The starting design was a 63-residue minibinder that lay with two of its three helices against nicotinamide-nucleotide adenylyltransferase 1 from Sulfolobales. All structures and binding effects described here were computed, and none was measured.

Target sequence: MRALFPGRFQPFHLGHLQVVKWLLDRYEELIIMIGSGQESHSPYNPFTAGERLVMVKESLAETGIDLRKVVIFPVMESFTSKNWIRIVEMYSPHFDVIISGNPLVYTVAKEAGYMVERVPMFNRDIYNATRIRKLIMENDLKWMECVPKSVSQFIRDIKGDERIRDVTKNDYTED

Starting binder: SIEDAEDPPTPEEYAELAQLLDNFTNEESSKLEDLWENFEWSGSKKAYKKYMTYARKLARKYR

The predicted pose of the binder on its target:
Amino acid sequence: MRALFPGRFQPFHLGHLQVVKWLLDRYEELIIMIGSGQESHSPYNPFTAGERLVMVKESLAETGIDLRKVVIFPVMESFTSKNWIRIVEMYSPHFDVIISGNPLVYTVAKEAGYMVERVPMFNRDIYNATRIRKLIMENDLKWMECVPKSVSQFIRDIKGDERIRDVTKNDYTED
Amino acid sequence: SIEDAEDPPTPEEYAELAQLLDNFTNEESSKLEDLWENFEWSGSKKAYKKYMTYARKLARKYR
């Protein structure tokens, strides 16, 4: 069986990695789908789809996961859009189950006839992308403990910490 | 879990919101997803409340 694991991965963190390991113990193959691939350089989506793809790929490689079991691709659509399932079907290999705890993803996926499975969240309160971005904004280096080593190195190499501070200060946010 | 939260949404409420998803701007969708992820990865009741408040605001805006 093949599972689809959708996420924004802004950034990919250790909680995501633990979920991937958990899924690969249960499923033969995994599709990691990067949602909102058109979004970047903004407070909620600081990293480009390509940058997020590098984060995922390098994290799995450094962990020793057999990448022949994993397909990684971005989709230029939000997971909270009505169309995302149809877009995925146009580009994705066949999959048997969608992995999500998001109730809107669940509703749209069930209406499309897909099985949806939730996974346990690992190390809650520590591995949270919103918290990680906040720590980066505050220049608190504890954020590096929340992500794979390859991800922390990549973020620093592209000056992603400076980008997060810049986009948060200069962005116009709607209420 | 969501079922344990103060004022949980009904299946009908989720179905209604799902029908409105195509009306959301990219920023609205991103914020809604981020608020959900903040609750999902933290388990915080405060984070859940922020998510539901914003979800219901979007429903009112586009209903």
């Amino acid at each position: 069986m093949r599972a689809l694991f959708p996420g924004r991965f802004q950034p990919f963190h250790l909680g995501h990695l633990q979920v991937v390991k958990w899924l690969l113990d249960r499923y033969e193959e995994l599709i990691i789908m990067i949602g909102s691939g058109q979004e970047s350089h903004s407070p909620y989506n600081p990293f480009t789809a390509g940058e997020r793809l590098v984060m995922v790929k390098e994290s799995l490689a450094e962990t020793g996961i057999d990448l022949r079991k994993v397909v990684i691709f971005p989709v230029m659509e939000s997971f909270t859009s009505k169309n995302w399932i149809r877009i995925v079907e146009m580009y994705s290999p066949h999959f048997d189950v969608i992995i999500s705890g998001n109730p809107l993803v669940y509703t749209v996926a069930k209406e499309a006839g897909y099985m949806v499975e939730r996974v346990p969240m690992f190390n809650r309160d520590i591995y949270n992308a919103t918290r990680i971005r906040k720590l980066i904004m505050e220049n608190d280096l504890k954020w590096m403990e929340c992500v794979p080593k390859s991800v922390s190195q990549f973020i620093r190499d592209i000056k992603g910490d400076e980008r997060i501070r810049d986009v948060t200060k200069n962005d116009y946010t709607e209420d | 879990s969501i079922e344990d939260a103060e004022d949980p949404p009904t299946p009908e409420e989720y179905a209604e919101l799902a029908q409105l998803l195509d009306n959301f701007t990219n920023e609205e969708s991103s914020k809604l997803e981020d608020l959900w992820e903040n609750f999902e990865w933290s388990g915080s009741k405060k984070a859940y409340k922020k998510y539901m408040t914003y979800a219901r605001k979007l429903a009112r805006k586009y209903r």

Binder helix 1 rested on target Pro103, Leu104 and the Thr80–Lys82 loop. Helix 2 presented Glu33, Asp34 and Glu37 to target Arg8, while its Trp41 nestled among target His13, Gly15, His16, Met121 and Asn128. Each variant changed the running best binder, initially this design.

Lys31Glu, Asn38Asp and Met52Arg together were a predicted upgrade to binding and were carried forward. Binder Glu31 added a hydrogen bond to target Tyr44, which lysine had only leaned against. Binder Asp38 gave up asparagine's hydrogen bonds to target Asn128, and position 52 made no lasting contact either way. The Tyr44 bond may have helped, but no change was isolated.

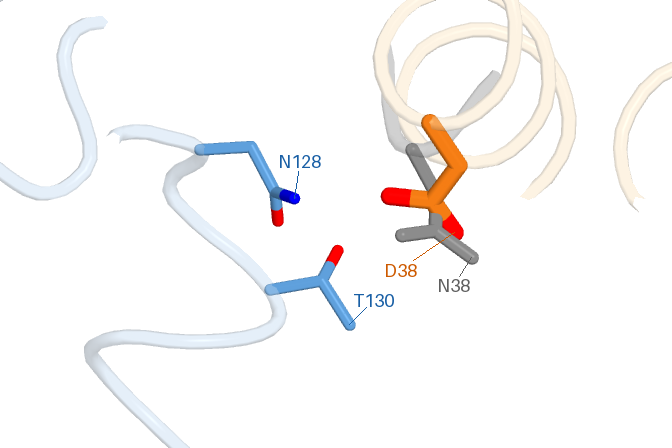
Asn38Asp beside target Asn128 and Thr130, with the old side chain gray, the new one orange and target residues blue. Throughout, dashed lines are the polar contacts of just the one model drawn; the text goes by what most predictions agree on, which may be fewer bonds.

In silico, the affinity of the Tyr14His, Leu17Gln, Asn26Leu and Glu31Gln variant fell far below that of the running best. Binder His14 lost tyrosine's packing on target Pro103, and Gln17 set a polar group against target Leu104. Binder Leu26 could not keep the hydrogen bonds to target Gln38 and Glu39, although Gln31 still bonded to target Tyr44. A more polar helix 1 probably suited the hydrophobic patch poorly.

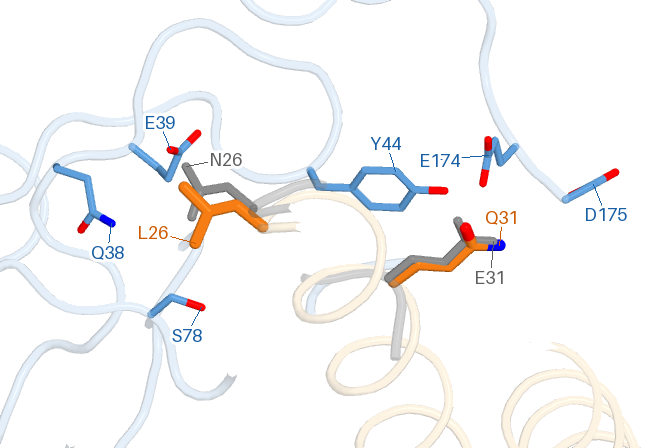
Asn26Leu and Glu31Gln with target Gln38, Glu39 and Tyr44.

Set against the running best, the Ala15Lys, Ala18Val, Asp34Glu and Ser44Lys variant showed superior predicted binding and replaced it. Binder Val18 extended alanine's contact with target Thr107 to Val108. The longer Glu34 kept the salt bridges to target Arg8 and Arg133 while reaching Tyr44 and hydrogen bonding to Thr130. Binder Lys44 paired with target Asp125, whereas Lys15 stayed peripheral. Any of these gains could have contributed.

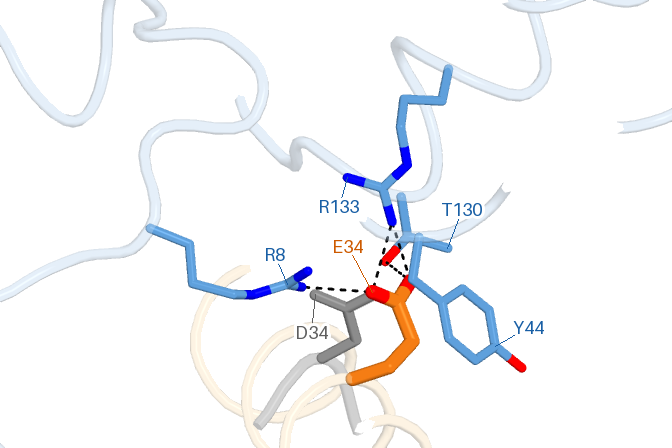
Asp34Glu with target Arg8, Tyr44, Thr130 and Arg133.

Next came Ile2Tyr, which left predicted binding about the same and was not kept. Isoleucine had grazed target Pro103, while tyrosine lay against target Arg118 and hydrogen bonded to the Gly101 backbone. The contacts did not explain the lack of benefit.

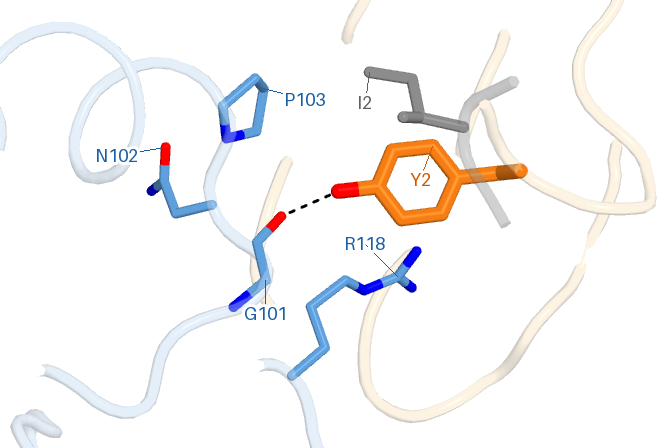
Ile2Tyr with target Gly101, Pro103 and Arg118.

Following Asp22Glu, Glu34Asn and Glu37Tyr, the modelled complex was far less stable. Binder Asn34 traded salt bridges with target Arg8 and Arg133 for a hydrogen bond to Arg8. Binder Tyr37 also surrendered a salt bridge, packing instead against target Gly7, Arg8 and Phe79, while Glu22 settled against target Lys82. Losing negative charge beside the arginines was the likeliest cause.

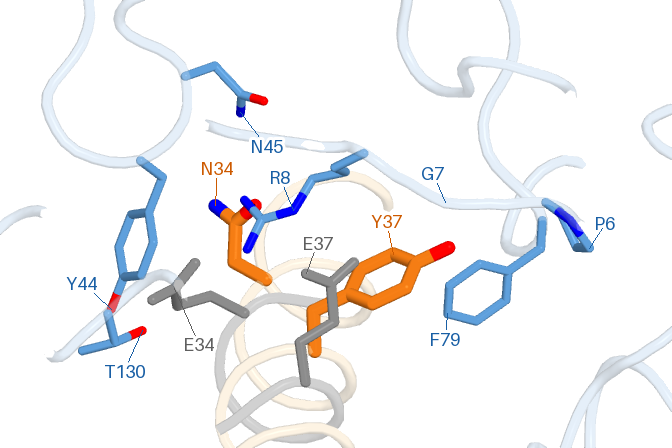
Glu34Asn and Glu37Tyr with target Arg8, Tyr44 and Phe79.

Trp41His alone amounted to a large downgrade in predicted binding. The smaller ring still met target His13 and Gly15 but no longer packed against His16, Met121 or Asn128, and binder Glu37 lost its salt bridge to target Arg8. The broad indole apparently filled this site in a way histidine could not.

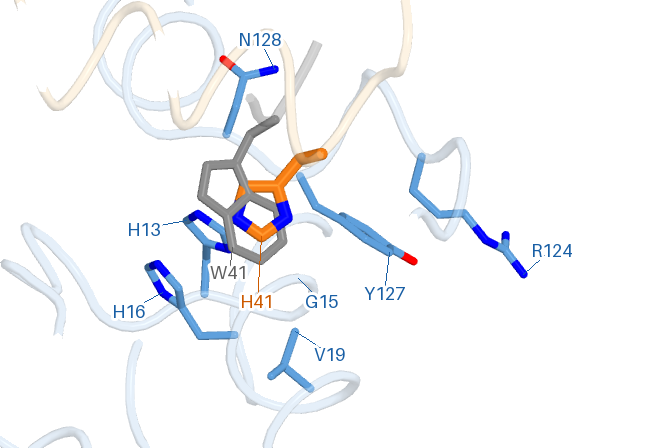
Trp41His with target His13, Gly15, His16 and Asn128.

With Leu21Val, Glu31Asp and Glu40Asp, computed affinity declined steeply from the running best. Each change shortened a side chain. Binder Val21 still reached the target's Thr80–Lys82 loop, but Asp31 lost the hydrogen bond to target Tyr44 and Asp40 the packing against target Met121. Since charge was preserved, reach seemed to matter.

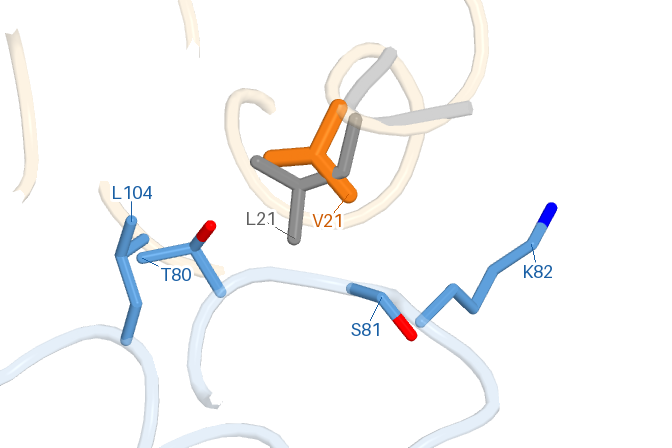
Leu21Val with target Thr80, Ser81, Lys82 and Leu104.

Compared with the running best, Ser30Asp was indistinguishable in predicted binding and was not adopted. Serine had only brushed target Tyr44 and Asn45, so there may have been little to lose. Aspartate sat near the like-charged target Glu39 at no evident cost.

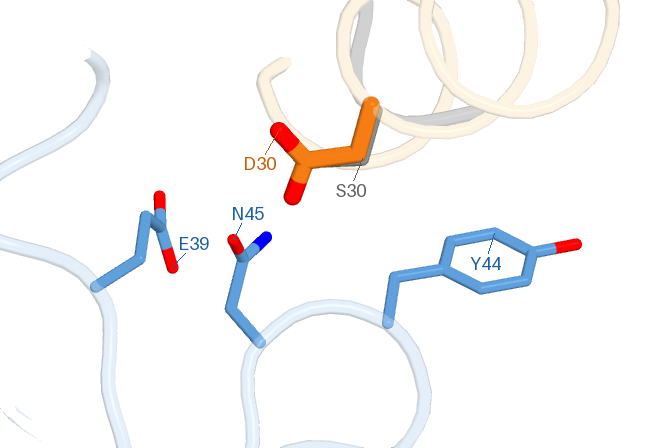
Ser30Asp with target Glu39, Tyr44 and Asn45.

Then came Glu34Trp, Trp36Thr and Lys44Gln, which badly hurt predicted binding. The variant could not be placed reliably on the target, so its contacts were unknown. The changes removed the acid that had bridged target Arg8 and Arg133, the ring that had covered target Gly101–Pro103, and the charged partner of target Asp125.

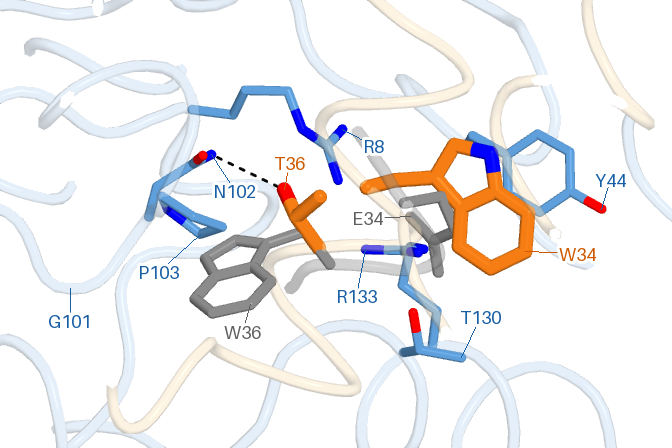
Glu34Trp and Trp36Thr with target Arg8, Pro103 and Arg133.

After Ser30Phe, Glu31Phe, Glu37Tyr and Trp41Ile, the complex was predicted to be much less stable. Binder Phe30 found packing against target Arg8, Ser36, Glu39 and Tyr44. However, Phe31 lost the bond to target Tyr44, Tyr37 held no lasting contact, and Ile41 retained only target Asn128 among tryptophan's partners. These losses presumably outweighed the new packing.

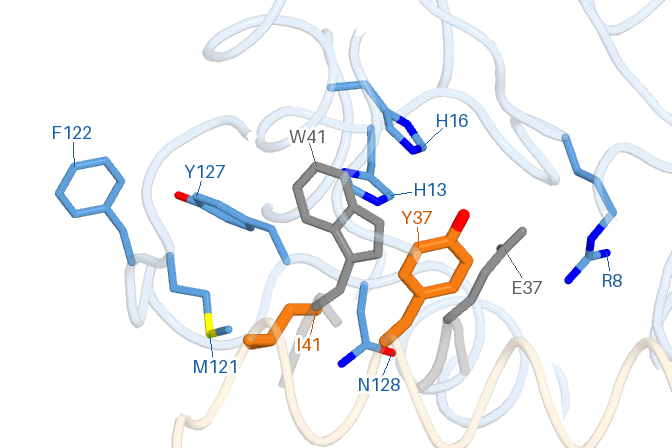
Trp41Ile and Glu37Tyr with target Arg8, His13, Met121 and Asn128.

Leu17Ile, Gln19Leu, Glu31Gln and Asp38Pro made for a major predicted downgrade to binding. Binder Ile17 and Gln31 preserved their predecessors' contacts, but Leu19 and Pro38 lost hydrogen bonds to target Lys82 and Asn128, respectively. Proline may also have distorted helix 2, since binder Phe39 and Glu40 lost their backbone bonds to target Arg124.

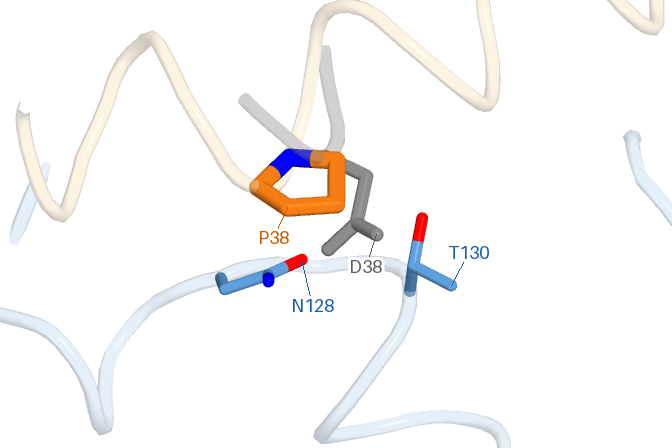
Asp38Pro with target Asn128 and Thr130.

In silico, the Gln19Lys, Asp38Thr, Glu40Asp and Trp41Val variant's affinity declined relative to the running best. Binder Lys19 and Thr38 dropped the hydrogen bonds to target Lys82 and Asn128, and Val41 merely skimmed the surface. Binder Asp40 left target Met121 and Arg124 for a salt bridge with Arg118. That may have cushioned the loss of tryptophan, though the contacts did not settle why this variant suffered less than Trp41His.

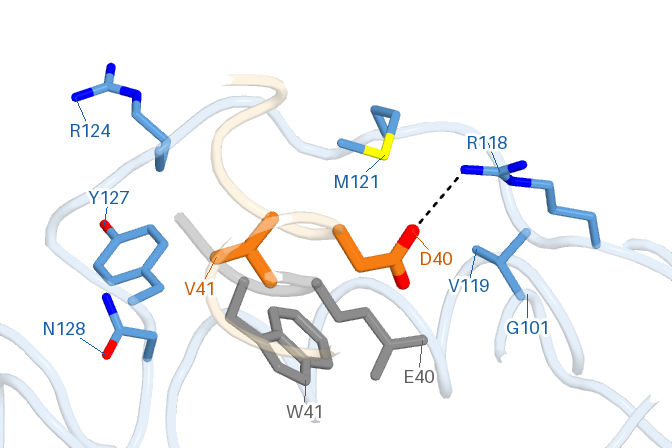
Trp41Val and Glu40Asp with target Arg118, Met121, Arg124 and Asn128.

Against the running best, the Glu31Ile, Glu33Met and Trp36Gln variant had inferior predicted binding. Binder Ile31 touched target Tyr44 without hydrogen bonding, and Met33 stayed beside target Arg8 without a complementary charge, exchanging target Thr80 for Phe79. Binder Gln36 bonded to target Asn102 but no longer covered Gly101 or Pro103. The cost could not be assigned to one change.

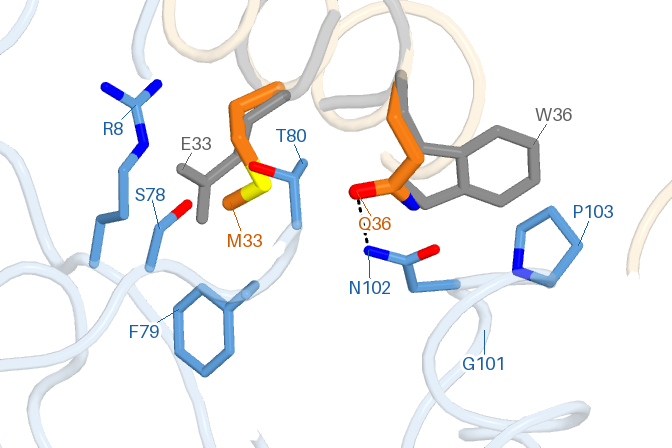
Glu33Met and Trp36Gln with target Arg8, Phe79, Thr80 and Asn102.

Next were Glu3Arg, Lys15Val, Leu17Met and Leu21Lys, which severely hurt predicted binding. Reversing the charge at binder position 3 broke its salt bridge with target Arg118. Binder Val15 lost a marginal contact, and Met17 remained on target Leu104. Binder Lys21 gained hydrogen bonds to the target backbone at Thr80 and Ser81, but perhaps paid for bringing a charge into leucine's place.

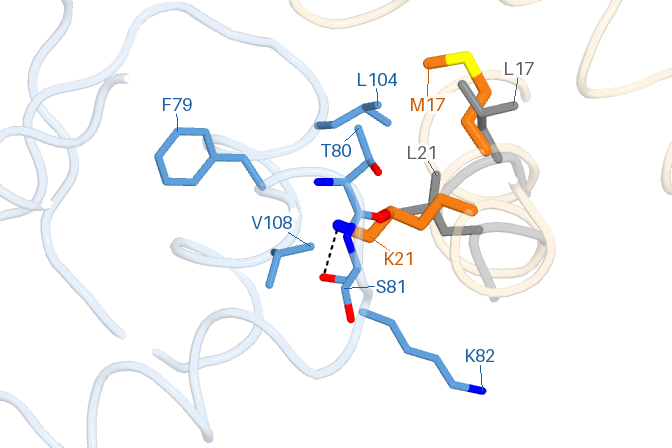
Leu21Lys and Leu17Met with target Thr80, Ser81, Lys82 and Leu104.

Following Ser1Gln, Leu32Arg and Trp41Ser, the computed stability of the complex dropped sharply. No trustworthy binding arrangement emerged. Binder Ser1 and Leu32 had made little or no contact, so removing Trp41 was the main suspect, in line with the other replacements there.

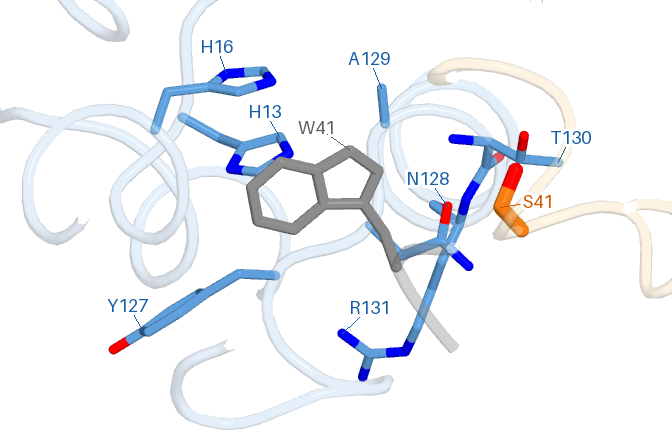
Trp41Ser, laid onto the earlier design's pose, with target His13, His16 and Asn128.

Phe39Tyr was an upgrade to predicted binding and was kept. Both residues hydrogen bonded to target Arg124 through the binder backbone, and the added hydroxyl found no target partner, so the contacts left the gain unexplained.

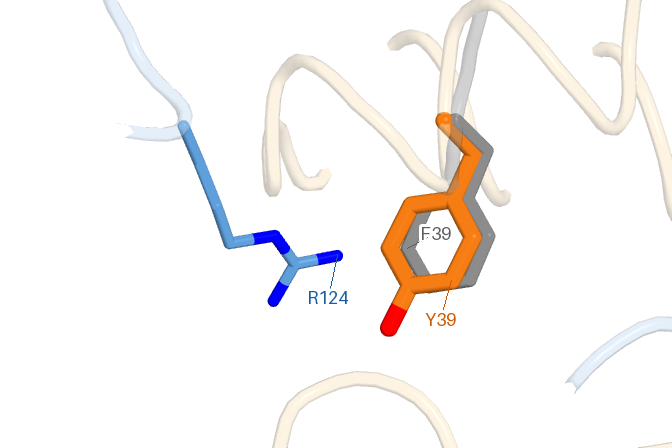
Phe39Tyr with target Arg124.

That variant was the best overall, with a confidently modelled interface and far better predicted binding than the start. It carried Ala15Lys, Ala18Val, Lys31Glu, Asp34Glu, Asn38Asp, Phe39Tyr, Ser44Lys and Met52Arg.

Final binder: SIEDAEDPPTPEEYKELVQLLDNFTNEESSELEELWEDYEWSGKKKAYKKYRTYARKLARKYR

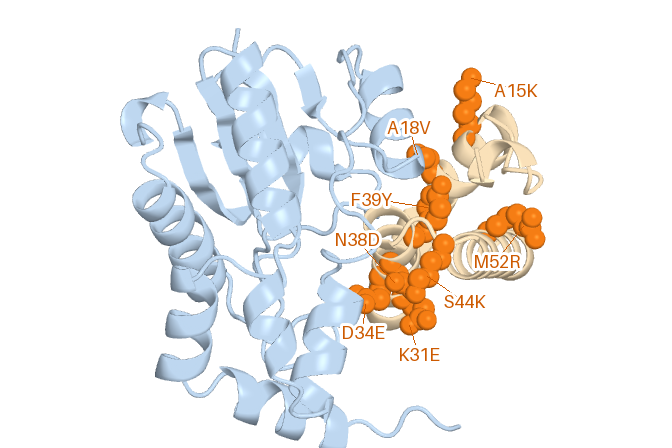
The final complex, with the target pale blue, the binder pale orange and side chains that differ from the start as orange spheres.

Against this target, the predictions favored an acidic helix 2 anchored by large aromatic side chains. The clearest case was binder Trp41, against target His13, Gly15, His16 and Met121. Tyrosine was also preferred to phenylalanine at binder position 39. Evidence from combined changes supported binder Trp36 over target Gly101–Pro103, and glutamates at 33, 34 and 37 around target Arg8, with Glu34 also reaching target Arg133. It likewise supported binder Glu31, long and polar enough to bond to target Tyr44, and Glu40 against target Met121.

On helix 1, the predictions favored binder Tyr14, Leu17 and Val18 as hydrophobic cover for the target's Pro103–Val108 stretch, with Leu21 on target Thr80 and Ser81 and Gln19 bonding to target Lys82. They argued against shrinking Trp41 and, less directly, against neutralizing the acids facing the arginines, shortening the contacting glutamates, putting proline in helix 2, or making the hydrophobic face of helix 1 polar.